The target is an isopeptide-forming domain-containing fimbrial protein from Actinomycetes, or possibly one domain of it: MFSSAGAHGSSGEVPGFTVAKAADPASGTNVAAGQTITYTVTGANTGNTTLDPVVLTDDLSKVLDNATLVDGSLKATVDGVDGAAPTLSGTTLTWTGVLEAGKSVVLTYQVKINEHR

The starting binder is a nanobody, numbered sequentially along its chain rather than by an antibody scheme: DVQLVESGGGLVQPGGSLRLSCAASGRTVSDLDIGWFRQAPGKEREFVVAISWNGRIADAVSLEGRFTISRDNAKNTVYLQINSLRPEDTAVYYCASDRRRRPVPTIGDNAYDYWGQGTLVTVSS

Here is the predicted structure of the unmutated complex.
């Protein structure tokens, strides 16, 4: 069964949120002990409503098995403007904030691959 | 000044795989951020995966790694490998490009200036 959603409604609320993650160097790349990986997590408000609050989480449990978070590397920007950094509690990174329609939050953090003993 | 042509769409069964191509002309793909988006009937266009000019990849977390992007500079082409196809993957798939070199590819479709016409993927239910 198909139906046509009315694209002409002037007051229709269509909330939407998309999350993407990137690594530099890319996942699956051989990385040496002591090498740094930068992770970027992007949350985009793809809808036409303000999202208040947005809670964006990233699970670092597998990353932290073999790497250590670089002190001071947690950062967040909202639509290019620096904001409060995400917090790490245990192995869960959390950012909470407000995203107006069409805005994105970008979280960045770095980890350093543990040295072998 | 860049043209993008998608190909490789078609009818597939659940659990199958498909590789889509995005052939570029007018510019070299390694100078561009290239993203794949999809739009299912009655839904908003959504981000799938992108590769930046310097090779960094951002992928939608909700798609659980079933979508893999790659780039062949010799053929000036970007690929989307789709594995473990599900009926909800039925959509028109678009490639898009942005000349603004970003440290990580953007996931907002409003940042991409040039779009292909799309290729339809239908996964039988």
């Amino acid at each position: 069964m198909f139906s046509s959603a009315g694209a002409h409604g002037s007051s229709g609320e269509v909330p939407g949120f998309t999350v993407a993650k990137a690594a530099d160097p890319a996942s699956g790349t051989n990385v040496a002990a002591g090498q740094t990986i930068t992770y970027t997590v992007t949350g985009a408000n793809t809808g036409n409503t303000t999202l208040d609050p947005v809670v964006l989480t990233d699970d670092l449990s597998k990353v932290l098995d073999n790497a250590t978070l670089v002190d001071g590397s947690l950062k967040a920007t909202v639509d290019g403007v620096d904001g409060a950094a995400p917090t790490l509690s245990g192995t869960t990174l959390t950012w909470t904030g407000v995203l107006e329609a069409g805005k994105s939050v970008v979280l960045t953090y770095q980890v350093k691959i543990n040295e072998h003993r | 000044d860049v043209q993008l042509v998608e190909s490789g769409g078609g009818l597939v069964q659940p659990g199958g795989s498909l590789r889509l191509s995005c052939a570029a002309s007018g510019r070299t793909v390694s100078d561009l951020d290239i993203g794949w988006f999809r739009q299912a009937p009655g839904k908003e266009r959504e981000f799938v995966v992108a590769i930046s000019w310097n090779g960094r990849i951002a992928d939608a977390v909700s798609l659980e790694g079933r979508f893999t992007i790659s780039r062949d500079n010799a053929k000036n082409t970007v690929y989307l490998q789709i594995n473990s196809l599900r009926p909800e993957d039925t959509a028109v798939y678009y490639c898009a490009s942005d000349r603004r070199r970003r440290p990580v590819p953007t996931i907002g479709d409003n940042a991409y200036d040039y779009w292909g016409q799309g290729t339809l993927v239908t996964v039988s239910s």

The site is a patch of β-strands rich in alanine and threonine. The binder's D59 (CDR2) and V61 (framework) form backbone-to-backbone hydrogen bonds with target K21 and V19, and its V61 and F47 rest against target A20. In CDR2, R56 forms a salt bridge with target D24. In CDR3, V104 lies on target T40, while I107 covers target T18, A20, T42 and A44.

Nothing here is measured in a lab: the structures are computed, and each effect is called from a prediction. Every substitution is in the binder, and each variant is compared with the parent sequence, meaning the best design so far.

The way I see it, R56→Q/A58→R is a large loss for predicted binding. The model finds no reliable placement for this variant. Glutamine lacks the charge that paired with target D24, and arginine brings bulk and positive charge to a spot that only grazed target K21 and A22. Either could be responsible.

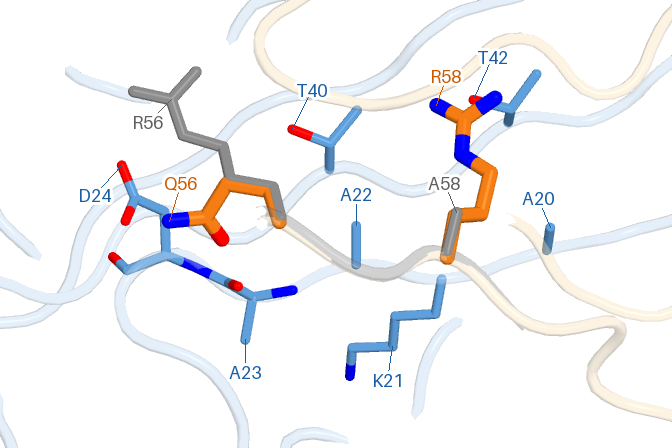
R56→Q/A58→R laid onto the parent's pose near target K21, A22 and D24, with old side chains gray, new ones orange and target residues blue. The close-ups each come from a single predicted structure, whose polar contacts are dashed; the text goes by what most predictions agree on, which may be fewer bonds.

A58→S/R101→K/G108→L in the binder is predicted to strengthen binding to the target. Serine stays small and brushes target A20 as well as K21 and A22. In CDR3, position 101 makes no lasting contact before or after, while L108 reaches lightly to target A44, T46, G102 and S104, which glycine did not. The added surface may help, though the credit cannot be divided. This variant becomes the parent sequence.

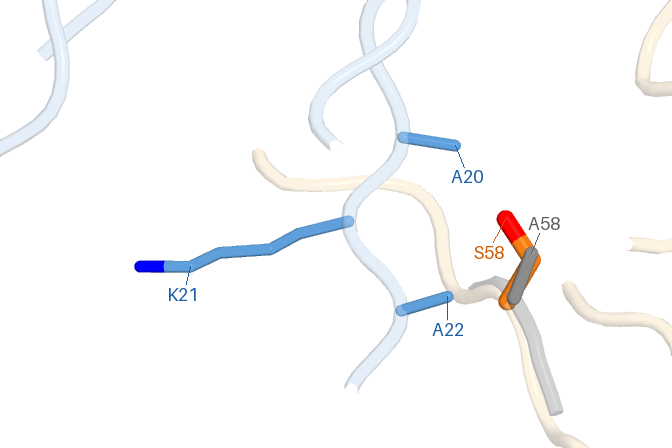
A58→S beside target A20, K21 and A22.

Predicted binding after R56→W/S58→D deteriorates sharply. No dependable complex emerges. Tryptophan cannot replace the salt bridge to target D24, and aspartate puts a charge next to the target strand, where it may be costly to shed water.

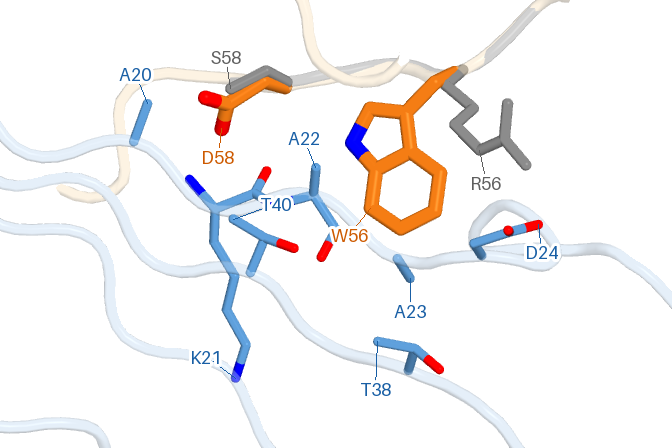
R56→W/S58→D laid onto the parent's pose, with target A20 through D24.

As I read it, R56→I/S58→W/L108→P is a major predicted loss for binding. With no trustworthy pose, we can only reason from the parent. Isoleucine removes the charge facing target D24, tryptophan may crowd the strand, and proline constrains CDR3 where leucine touched the target.

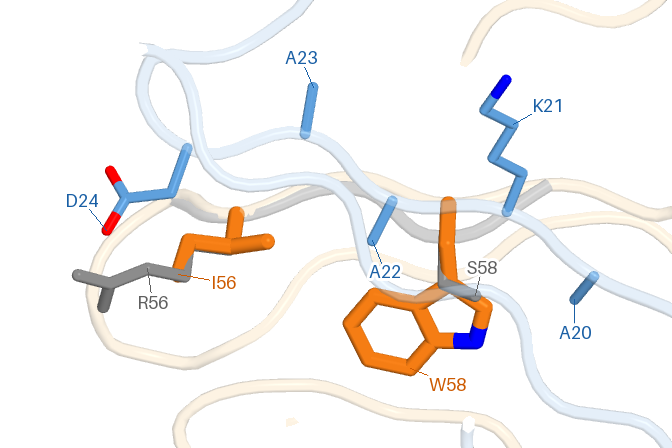
R56→I/S58→W laid onto the parent's pose, alongside target A20 through D24.

R56→K/I57→G is expected to weaken binding greatly. The binder's placement is again uncertain. Lysine keeps the positive charge but has less reach and fewer hydrogen-bond donors than arginine. Glycine gives up light contacts with target K21, A22 and A23 and may loosen CDR2, so we cannot say that lysine alone would fail.

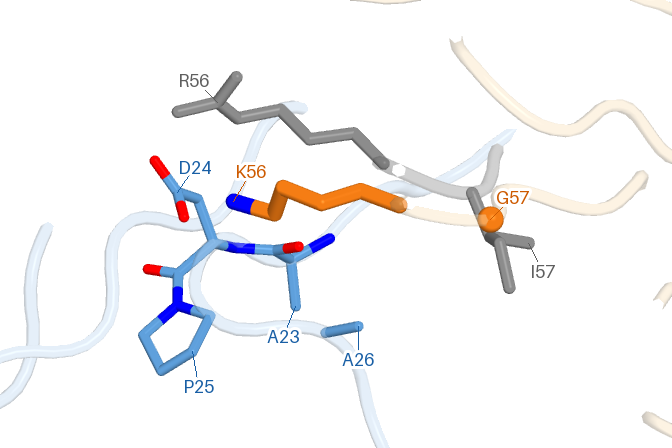
R56→K/I57→G laid onto the parent's pose, near target A23, D24, P25 and A26.

After R56→L/I107→M/L108→M, modelled binding falls steeply. The model cannot settle on a complex. Leucine offers target D24 no ionic partner, and two flexible methionines replace branched side chains on the CDR3 side of the interface. Replacing R56 is the common thread in the losses so far.

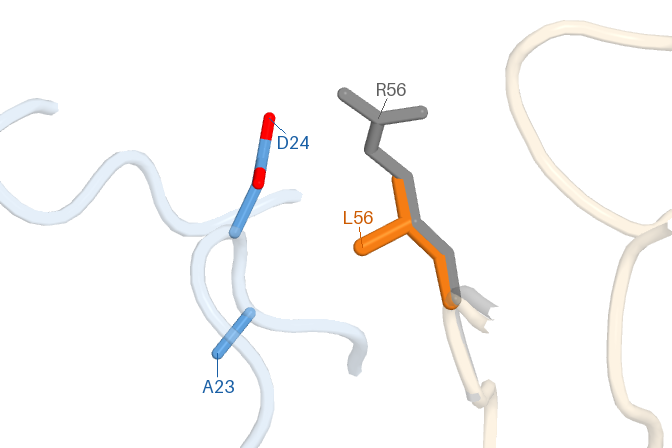
R56→L laid onto the parent's pose, next to target A23 and D24.

To my eye, I107→L/L108→Q is a gain for predicted binding. Leucine covers the same target residues as isoleucine did: T18, A20, T42 and A44. Glutamine turns a glancing contact into hydrogen bonds with the backbone of target N45 and G102, and it lies snugly against target T46 and G102. An amide suits exposed backbone groups, so this is the likelier source of the gain. Both substitutions enter the parent sequence.

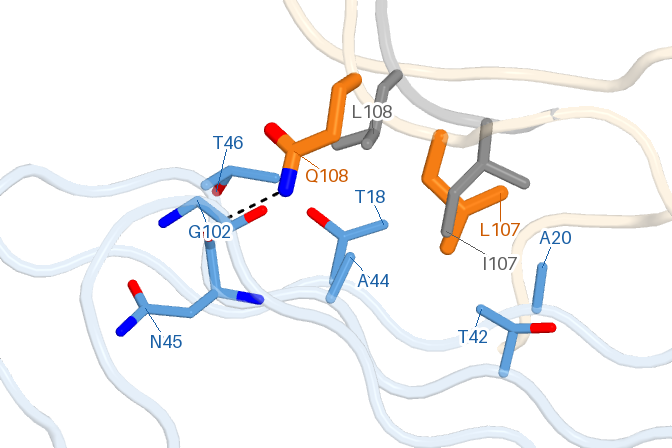
I107→L/L108→Q among target T18, A20, T42, A44, N45, T46 and G102.

G55→A/S58→T/D109→E is predicted to weaken binding substantially. The contacts do not explain it. Positions 55 and 109 stay clear of the target, and threonine skims target A20, K21 and A22 just as serine did. Possibly the CDR2 turn needs the backbone freedom of glycine.

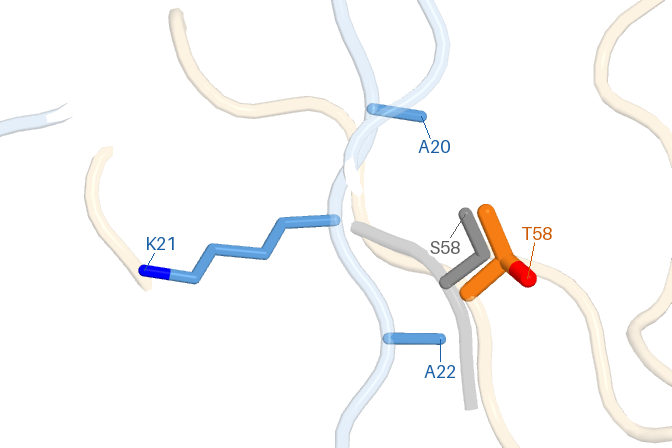
S58→T beside target A20, K21 and A22.

Computed binding after G55→D/V104→P declines. The binder adopts a different pose, in which P104 only brushes target D24, whereas valine sat on target T40. Position 55 still makes no lasting contact. Either substitution could reshape its loop and so move the binder.

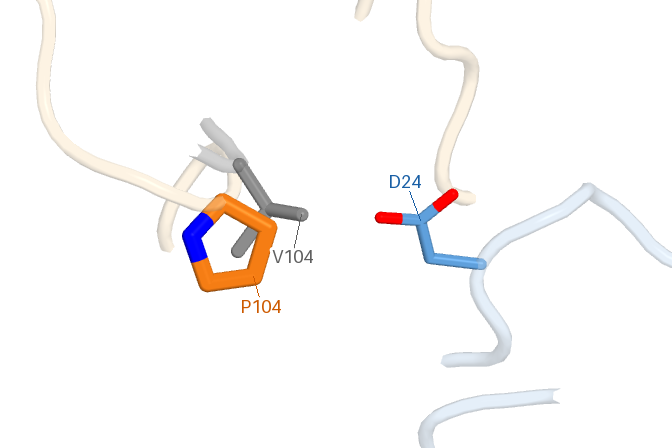
V104→P near target D24, with the parent binder laid onto the new pose.

I count I57→Q/V104→Y as a large predicted loss for binding. The pose shifts, and Q57 forms a backbone-to-backbone hydrogen bond with target A26 in place of light contacts with target K21 through A23. Tyrosine loses valine's hold on target T40, perhaps because the ring is too large there. A new hydrogen bond need not mean a better interface.

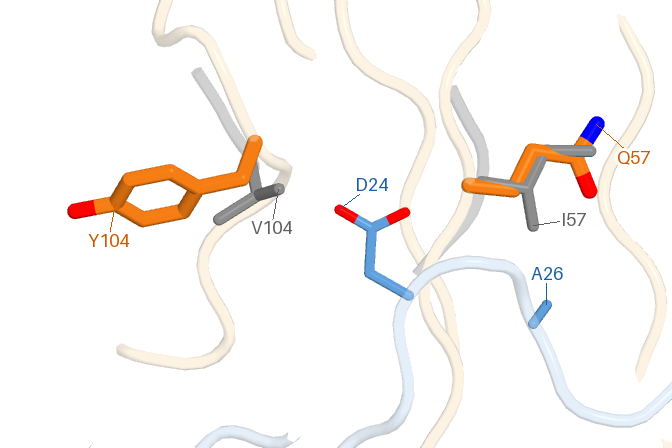
I57→Q/V104→Y with target D24 and A26, the parent binder laid onto the new pose.

G55→I/S58→M is expected to weaken binding severely. No convincing pose is found. Methionine may be too long for the space beside target A20 through A22, and β-branched isoleucine may strain a turn built around glycine.

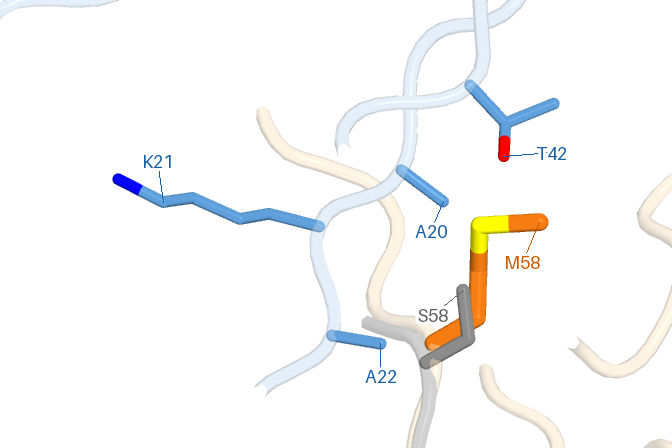
S58→M laid onto the parent's pose, near target A20, K21, A22 and T42.

Predicted binding after I57→T/Q108→G drops a long way. Threonine still grazes target K21 and A22 but no longer A23. Glycine loses everything glutamine supplied, including the hydrogen bonds to target N45 and G102. That supports a role for Q108, although position 57 may share the blame.

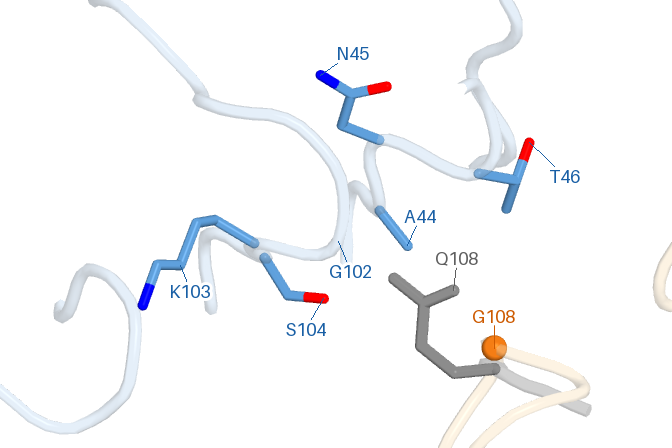
Q108→G facing target A44 through T46 and G102 through S104.

The way I see it, I34→M/D109→P is a predicted gain for binding. Position 34, in CDR1, has no steady contact with the target in either form. Proline lightly touches target T46, which aspartate did not. So small a contact explains little, but proline might also stiffen CDR3 beside L107 and Q108. The pair is carried into the parent sequence.

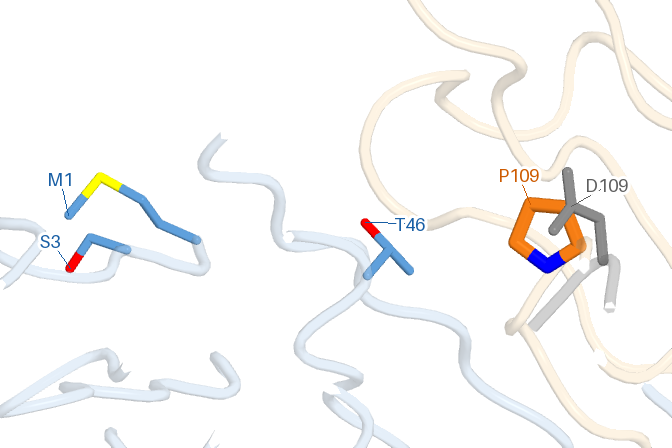
D109→P with target M1, S3 and T46.

S58→A/D59→S/L107→Y is predicted to weaken binding drastically. The model gives no reliable arrangement. Alanine at 58 was tolerated in the starting design, so suspicion falls on the other two. D59 bonded to target K21 through its backbone, which serine could also do, but its side chain may have mattered too. Tyrosine may overfill the patch where leucine met target T18, V19, A20, T42 and A44.

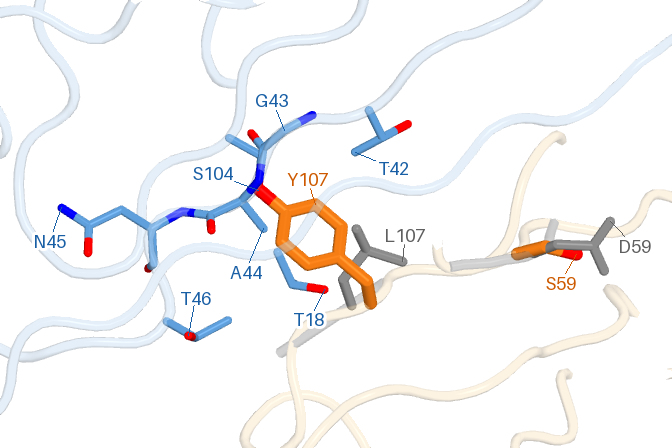
D59→S/L107→Y laid onto the parent's pose, with target T18, T42 and A44.

Modelled binding after R56→A/I57→R deteriorates greatly. Alanine loses the salt bridge to target D24, and the neighboring arginine does not take it over, merely grazing target A22. The pose shifts, so that the binder's V61 gains contact with target K21 while its L107 leaves target V19. The position of the charge appears to matter as well as its presence.

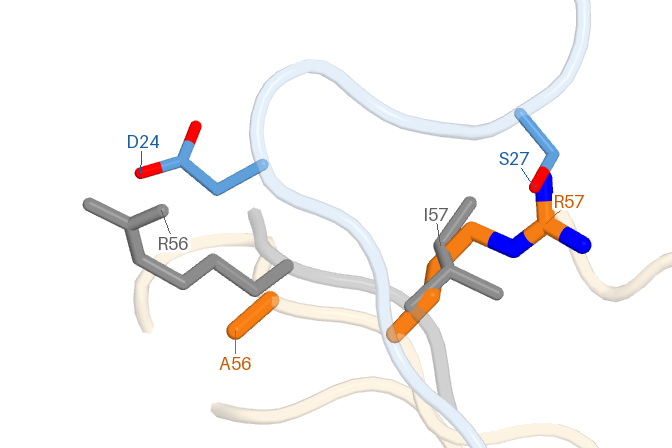
R56→A/I57→R near target D24 and S27.

The best design carries I34→M/A58→S/R101→K/I107→L/G108→Q/D109→P, and it is predicted, with a confidently modelled interface, to bind far better than the start: DVQLVESGGGLVQPGGSLRLSCAASGRTVSDLDMGWFRQAPGKEREFVVAISWNGRISDAVSLEGRFTISRDNAKNTVYLQINSLRPEDTAVYYCASDRRKRPVPTLQPNAYDYWGQGTLVTVSS

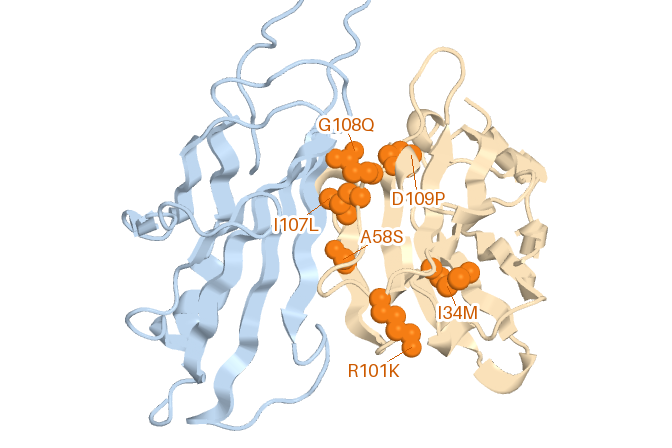
The final complex, with the target pale blue, the binder pale orange and the side chains that differ from the start as orange spheres.

For this target, the predictions favor a binder that pairs its backbone with target V19 and K21, as V61 and D59 do, and holds an arginine at position 56 against target D24. The binder's framework adds F47 on target T18 and A20, and E44 on target V14. In CDR3, the predictions favor medium-sized aliphatic side chains: valine at 104 for target T40, and leucine or isoleucine at 107 for the patch around target A20 and T42. Glutamine at 108 suits the backbone of target N45 and G102, and proline at 109 accompanies a further gain.

They also favor keeping the binder's G55 and I57, with serine or alanine at 58. What to avoid is replacing R56, putting bulk or charge at 58, placing tyrosine at 104 or 107, or stripping the side chain from 108. Because every variant changes several residues at once, each of these preferences is an inference from the overall pattern.